Nanobody mutations against a phage head-tail adaptor from Paracoccaceae

Target, the adaptor or possibly one domain of it: MIKADFYKPTITKGDYQEDILSWAHQFSSGVKTKTVTFKDILAAQQSVSDVSLLVYCRKNPNTMAIESNWQVELAGDRYEVNGIDANPSNRAEIILYCERVTP

Starting nanobody binder, numbered sequentially along its chain: QVQLQESGGGLVQPGGSLRLSCAASGSIIIVYDMGWYRQAPGKQREQVATINRDDKIEYADSVKGRFTISRDNAKNTVYLQMNSLKPEDTAVYYCNAYRQRTSGPETESWGQGTQVTVSS

Folding the sequences together gives this model.
């Protein structure tokens, strides 16, 4: 289990009517992770740029509120939630398909 | 860029069933809003069923209770199970993958389409 912090994107208007993106912390949770390796990508014939980490969350009111385009911070790195499997084989969990955010 | 290939269309009698498949390559479908759309001759393309990146499903009113969309992430494939088919379901069915990222380009891909014909 690794501590993860979850952030929701918030868009507001700046002084010149431009969109300003900010990240609002929602909650922390313990999660399990699985790194997607280059070998896994070759075997699946998939693009590496879309997913680099799978994040396994227990279902609760907080984790069930997660949506695509949220970000999660864990182990010193930041990831964007690109897709959600809400009905995995382990029904007590959800799986987040995440891409590493580069600074 | 994700590529989509539909299959499973054909000729069927009213009340029959078909299962359409949309096999994807080049990217993982769970990161896309996936959907089935259809276009009958002389009509505009219409949404039939979608399963989005948050694993939420929507159906057109005309197909609710008869059609079921599903996603098999291990096979990177989206399905449309069509039951109780009616002549008005006759159309070319298209698979669509759509994604708008918070930072990055909007992407959209269509399959070639598969013909479904429901004839009395």
């Amino acid at each position: 289990m690794i501590k993860a912090d979850f952030y929701k994107p918030t868009i507001t208007k700046g002084d010149y009517q431009e969109d300003i993106l900010s990240w609002a912390h929602q909650f922390s949770s313990g999660v399990k992770t699985k790194t997607v390796t280059f070998k896994d990508i070759l075997a699946a014939q998939q693009s590496v740029s879309d997913v680099s980490l799978l994040v396994y969350c227990r279902k609760n009111p907080n984790t069930m509120a997660i949506e695509s385009n949220w970000q999660v911070e864990l182990a010193g790195d930041r990831y964007e939630v690109n897709g959600i499997d809400a009905n995995p084989s382990n029904r007590a969990e959800i799986i987040l398909y995440c891409e590493r955010v580069t600074p | 860029q994700v590529q989509l290939q539909e299959s499973g269309g054909g000729l069927v009698q009213p009340g029959g069933s078909l299962r359409l498949s949309c096999a994807a390559s080049g990217s993982i479908i769970i990161v896309y809003d996936m959907g089935w759309y259809r276009q009958a001759p002389g009509k505009q393309r219409e949404q039939v069923a979608t399963i989005n990146r948050d694993d939420k499903i929507e159906y057109a009113d005309s197909v609710k209770g008869r059609f079921t969309i599903s996603r098999d992430n291990a096979k990177n494939t989206v399905y449309l199970q069509m039951n109780s088919l009616k002549p008005e379901d006759t159309a070319v069915y298209y698979c669509n993958a759509y994604r708008q990222r918070t930072s990055g380009p909007e992407t959209e891909s269509w399959g070639q389409g598969t013909q479904v014909t429901v004839s009395s």

Every structure and outcome described here is a model's prediction, not an experimental measurement.

Trial 1. What would you expect if V31M were applied to the binder and then tested against the target? Prediction: Expect much weaker binding, likely. In the starting design, V31 of CDR1 rests against the target's N82. With the longer, more flexible methionine there, the model finds no reliable way to dock the binder. That lone contact does not explain so large a drop. The starting design is the incumbent, the best so far, and remains so.

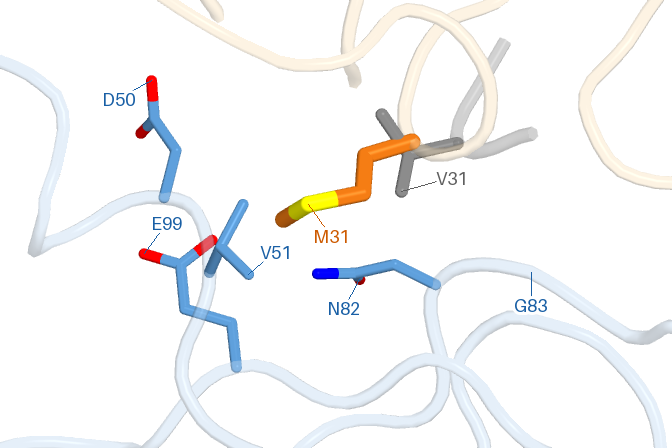
V31M near the target's V51, N82 and G83, with the old side chain in gray, the new one in orange and target residues in blue. The close-ups each come from a single predicted structure, whose polar contacts are dashed; the text goes by what most predictions agree on, which may be fewer bonds.

Trial 2. Is binding gained or reduced with I30Y? Prediction: Reduced. The binder's I30, in CDR1, lies against a target strand surface made of I84, D85 and Y97. The tyrosine variant has no dependable placement, perhaps because a broad ring with a polar tip fits this patch less well than a compact aliphatic group. The incumbent keeps I30.

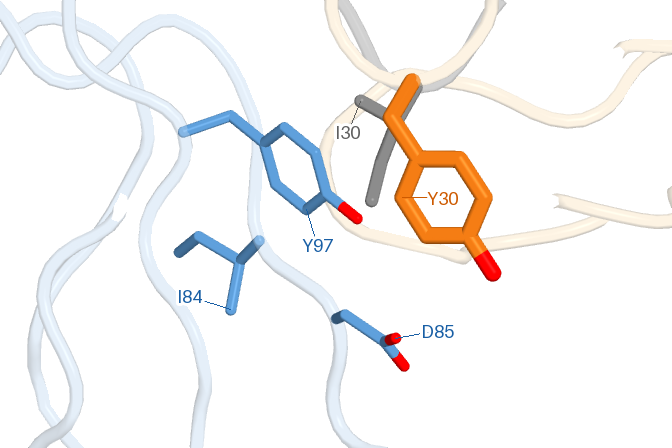
I30Y beside the target's I84, D85 and Y97.

Trial 3. Verdict on D54T, R99H and R101N together? Prediction: Strongly detrimental. In the incumbent, D54 of CDR2 hydrogen-bonds to the target's S68, while the CDR3 residues R99 and R101 form salt bridges with the target's D50 and E99, respectively. The variant cannot be docked with confidence. Losing positive charge opposite those acids is a plausible cause, but no mutation can be singled out, and none is kept.

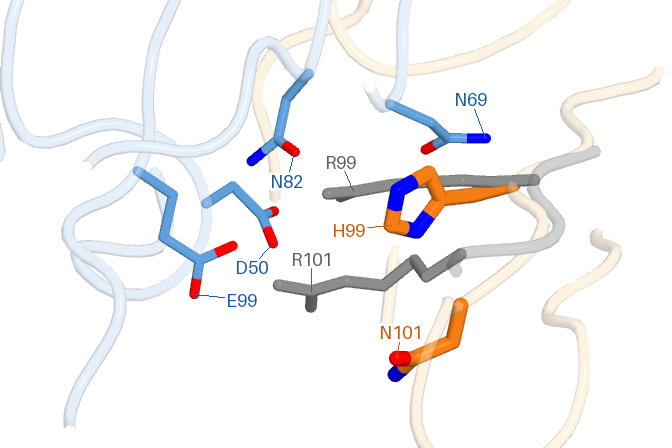
R99H and R101N laid onto the earlier design's pose, near the target's D50, N82 and E99.

Trial 4. Can you tell me, please, whether binding to the target gets worse or better with the R53V variant? Prediction: Worse, most likely. R53 in CDR2 leans on the target's S68 and hydrogen-bonds to N69 and the backbone of N82, while its own backbone pairs with that of the target's I84. Valine leaves the binding mode uncertain, presumably because it lacks both arginine's reach and its side-chain hydrogen-bond donors. R53 stays.

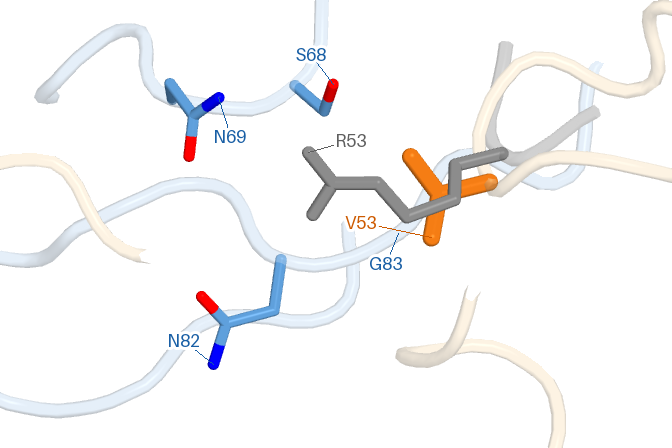
R53V with the target's S68, N69, N82 and G83.

Trial 5. What would you expect from D54L? Prediction: Expect weaker binding, likely. The binder's D54 sits close to the like-charged E67 of the target, but it also hydrogen-bonds to the side chain and backbone of the target's S68. Leucine removes the charge and the ability to make those bonds, and no convincing complex emerges. The bonds seem to be worth more than any relief from repulsion, and the incumbent stands.

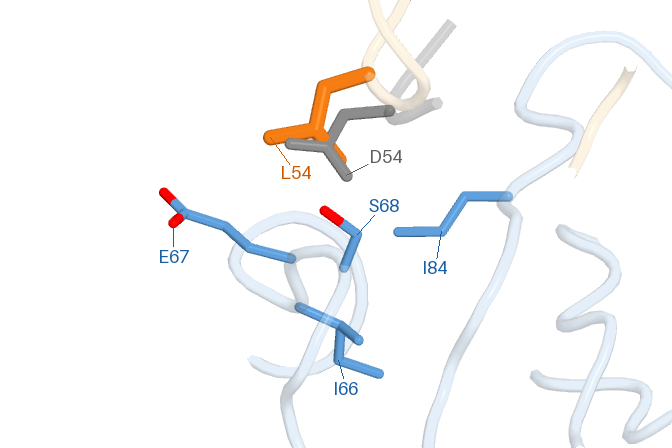
D54L beside the target's E67 and S68.

Trial 6. Is binding gained or reduced with I28K? Prediction: Gained. I28 in CDR1 touches the target's Q46 and V51 and bonds through its backbone to Q46, whereas lysine lies against the target's Y97. Elsewhere, the binder's Y32 gains a hydrogen bond to the target's D50, and the backbones of its Q100 and T102 bond to the target's N69 and E80. The binder's backbone bonds from S27 to Q46 and from R53 to I84 disappear, but its D55 is also no longer close to the target's like-charged D85. The benefit may come from this wider resettling. The K28 design becomes the incumbent.

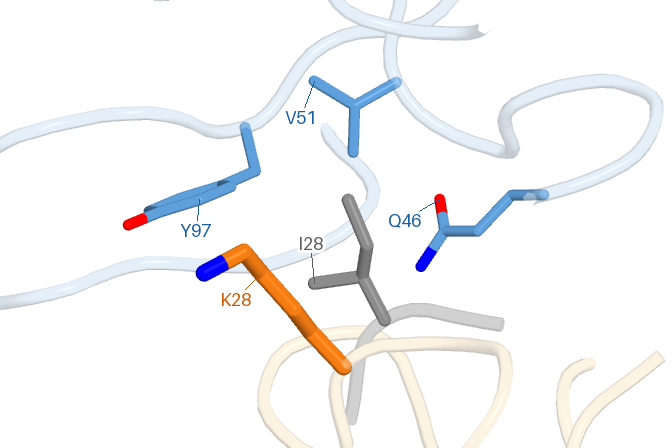
I28K with the target's Q46, V51 and Y97.

Trial 7. Verdict on K28L? Prediction: Detrimental. Leucine rests on the target's Y97 just as the binder's lysine does, so the contacts do not account for the decline. K28 is retained.

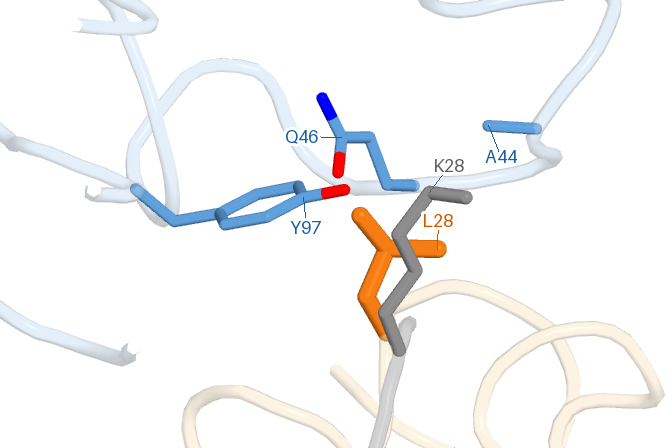
K28L near the target's A44, Q46 and Y97.

Trial 8. Does binding get worse or better with the Y32K variant? Prediction: Much worse, most likely. The incumbent's Y32, in CDR1, hydrogen-bonds to the target's D50. Lysine could in principle pair with that acid, yet the model cannot settle on a complex. The rigid ring may supply a shape, or a precisely placed hydroxyl, that a flexible charged chain cannot. Y32 stays.

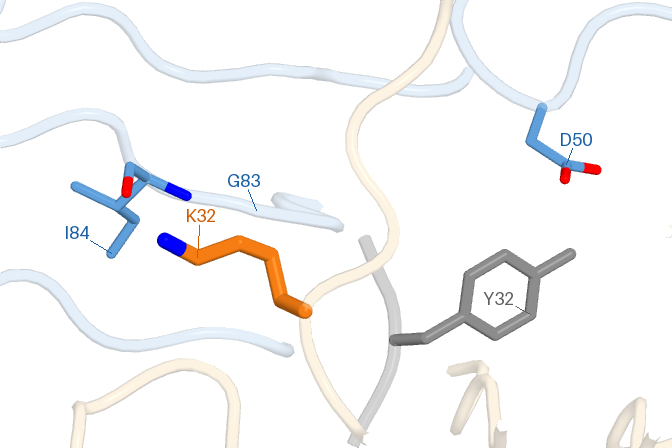
Y32K laid onto the earlier design's pose, near the target's D50, G83 and I84.

Trial 9. What would you expect if R53L, D54S and R101T were applied together? Prediction: Expect much weaker binding, likely. In the incumbent, R53 bonds to the target's N69 and N82, D54 bonds to its S68, and R101 forms salt bridges with its D50 and E99. With polar anchors in both CDR2 and CDR3 replaced, no trustworthy placement remains. The loss fits the earlier single mutations at 53 and 54, though it cannot be apportioned. All three are discarded.

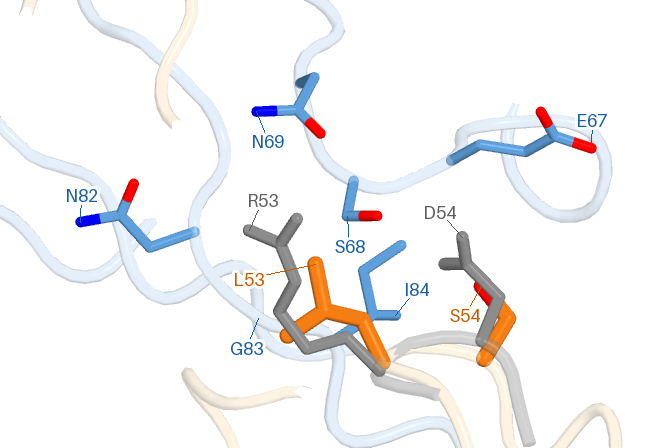
R53L and D54S laid onto the earlier design's pose, near the target's E67, S68, N69 and N82.

Trial 10. Is binding gained or reduced with I30L, D54E and T102S? Prediction: Gained. The binder's residue 30 keeps its contact with the target's Y97 and trades I84 and D85 for G83. E54 preserves the bonds to the target's S68 and touches E67 without the close approach of like charges, perhaps because the longer chain places its carboxylate differently. In CDR3, S102 still touches the target's W23 and bonds through its backbone to E80. It gives up threonine's contact with L21 and side-chain bond to E80, but gains a bond to the backbone of N69. The binder's S27 also loses its bond to the target's D50. The credit belongs to the set, and all three enter the incumbent.

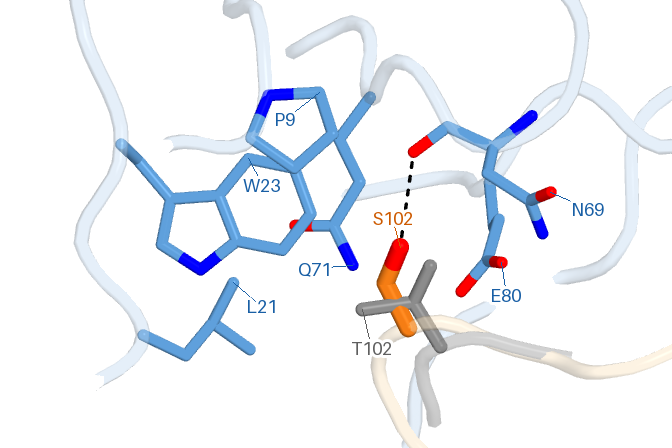
T102S with the target's L21, W23, N69 and E80.

Trial 11. Verdict on K28L in this incumbent? Prediction: Neutral. Once again, either side chain at binder position 28 lies against the target's Y97. The penalty seen in trial 7 is absent, which suggests that lysine's advantage depends on the rest of the binder. With nothing gained, K28 remains.

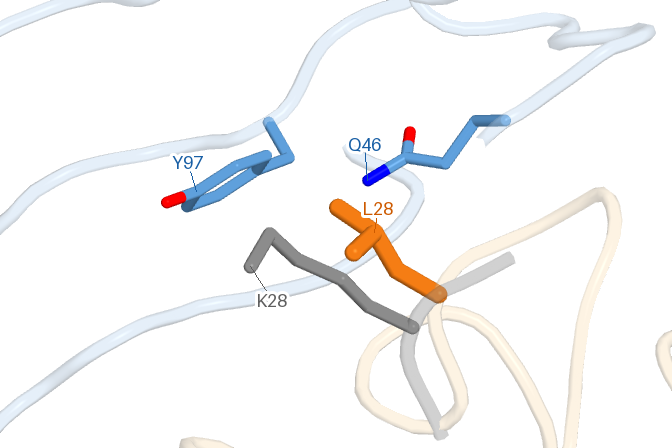
K28L beside the target's Q46 and Y97.

Trial 12. Can you tell me whether binding gets worse or better with the E54N variant? Prediction: Worse, most likely. Asparagine stays in touch with the target's E67 and keeps the bond to the S68 backbone, but merely rests against S68 where glutamate also bonds to its hydroxyl. In CDR3, the binder's Q100 loses its backbone bond to the target's N69, and S102 comes away from the target's W23. A carboxylate is a stronger hydrogen-bond acceptor than an amide, which may be why it suits this loop despite the nearby acid. The incumbent keeps E54.

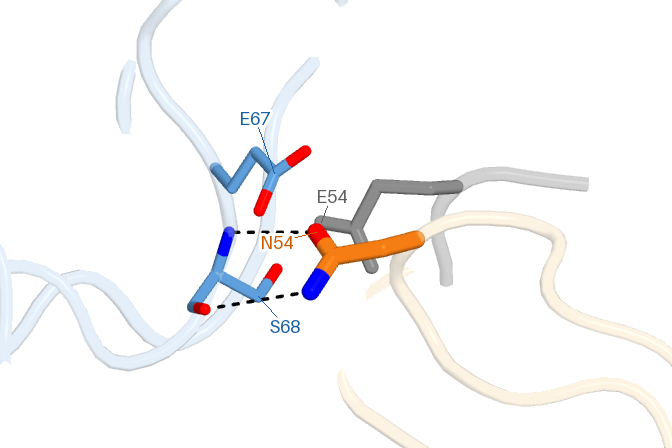
E54N with the target's E67 and S68.

Trial 13. What would you expect from L30A, R53Y and R99G combined? Prediction: Expect much weaker binding, likely. The incumbent's L30 covers the target's G83 and Y97, its R53 bonds to N69 and N82, and its R99 pairs with D50 while lying against N82. The variant has no credible docked structure. Alanine offers less packing surface, tyrosine lacks arginine's charge and glycine has no side chain, so any of them could contribute. None is carried forward.

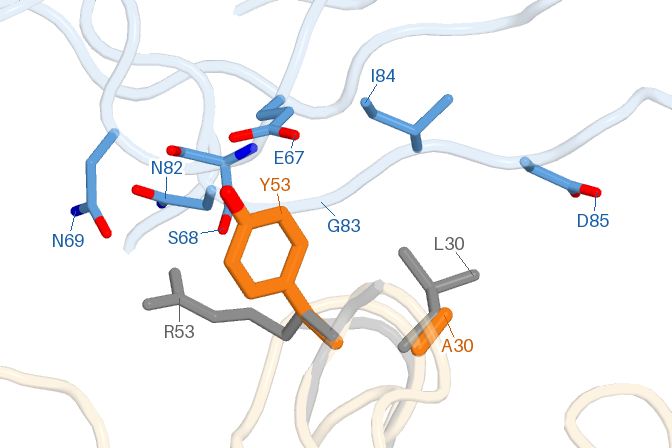
R53Y and L30A laid onto the earlier design's pose, near the target's N69, N82, G83 and I84.

Trial 14. Is binding gained or reduced with V31M in the present incumbent? Prediction: Gained. Valine touches only the target's N82, while methionine also reaches V51 and Y97, and the binder's S103 picks up a contact with the target's V101. A longer nonpolar chain appears to fill this space better. The same mutation fares badly in trial 1, so the intervening changes, possibly those at neighboring positions 28 and 30, seem to make it useful. M31 joins the incumbent.

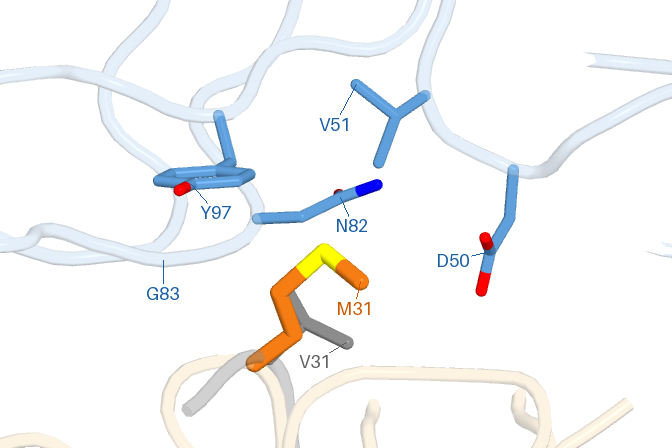
V31M with the target's V51, N82 and Y97.

Trial 15. Verdict on Y98L, Q100T and P105S? Prediction: Beneficial. Binder positions 98 and 105 in CDR3 make no persistent contact with the target before or after, and T100 keeps the backbone bond to the target's N69. The differences lie elsewhere: the binder's L30 now touches the target's I84, R101 lies against its E99, and S102 adds a side-chain bond to its E80. In exchange, S102 loses its bond to the target's N69 backbone, and S103 loses its bonds to Q71 and E80. An indirect effect on loop shape is plausible, though no single mutation can be credited. This variant becomes the incumbent.

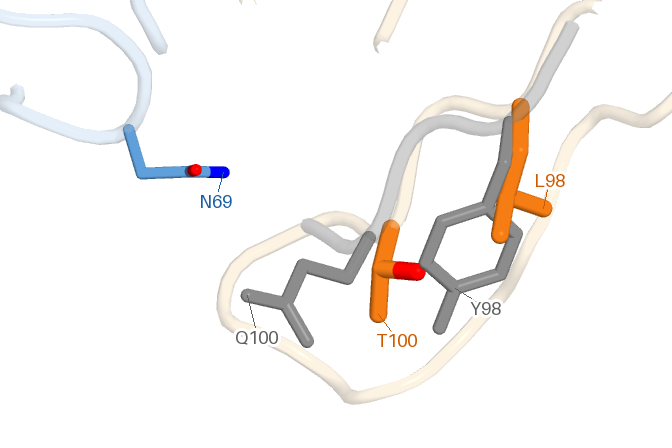
Q100T and Y98L with the target's N69.

Trial 16. Does binding get worse or better with E54K, R99S and S102N together? Prediction: Much worse, most likely. In the incumbent, E54 bonds to the target's S68, R99 pairs with its D50, and S102 nestles against its W23 while bonding to E80. The model cannot place the variant with confidence. Lysine cannot accept the hydrogen bonds that glutamate does, serine cannot form a salt bridge, and asparagine may crowd its site, but these effects are not separated. The incumbent is unchanged.

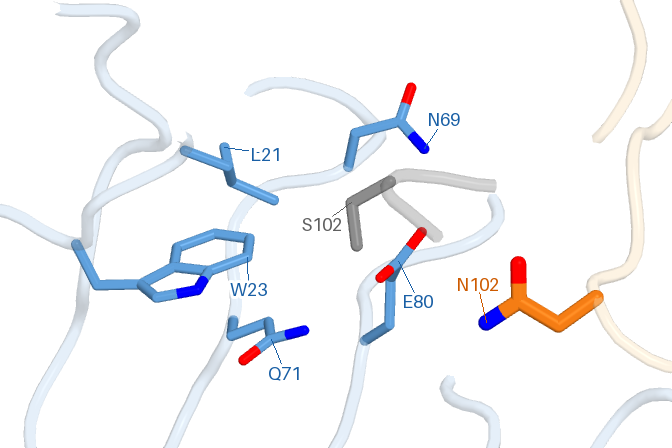
S102N laid onto the earlier design's pose, near the target's W23, Q71 and E80.

The best design overall is that of trial 15, carrying I28K, I30L, V31M, D54E, Y98L, Q100T, T102S and P105S. It is predicted to bind far better than the start, with a confidently modelled interface.

Final binder: QVQLQESGGGLVQPGGSLRLSCAASGSKILMYDMGWYRQAPGKQREQVATINREDKIEYADSVKGRFTISRDNAKNTVYLQMNSLKPEDTAVYYCNALRTRSSGSETESWGQGTQVTVSS

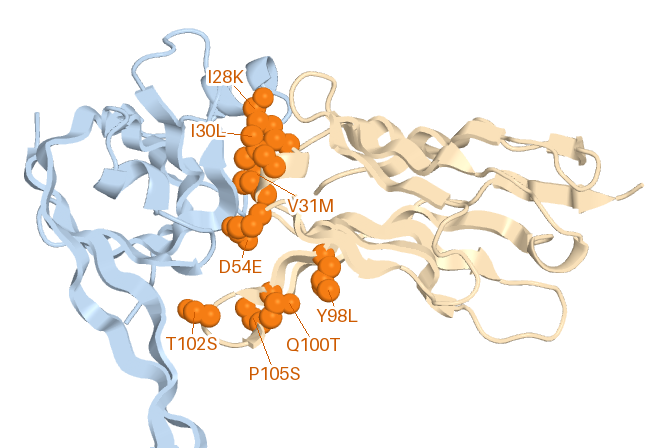
The whole final complex, with the target in pale blue, the binder in pale orange and side chains that differ from the start as orange spheres.

What does this target want from a binder? The predictions favor CDR1 side chains that cover the surface around the target's Y97: lysine at 28, a medium-sized aliphatic residue such as leucine at 30, and methionine at 31, which also reaches the target's V51 and N82. Methionine helps only in the later design, and leucine at 28 matches lysine at best. In CDR2 they favor arginine at 53, bonding to the target's N69 and N82, and an acid at 54, bonding to its S68. In CDR3 the best design keeps arginines at 99 and 101 opposite the target's D50 and E99, backbone bonds from 100 and 102 to its N69 and E80, and a small hydroxyl side chain at 102 beside its W23. The case for those two arginines rests on their contacts and on grouped mutations.

The predictions argue against tyrosine at binder position 30, lysine in place of Y32, valine at 53, and leucine or asparagine at 54, as well as combinations that strip several polar anchors at once. A nearby acid on the target is not reason enough to add a positive charge or remove a negative one, since the existing residue may be making hydrogen bonds that matter more.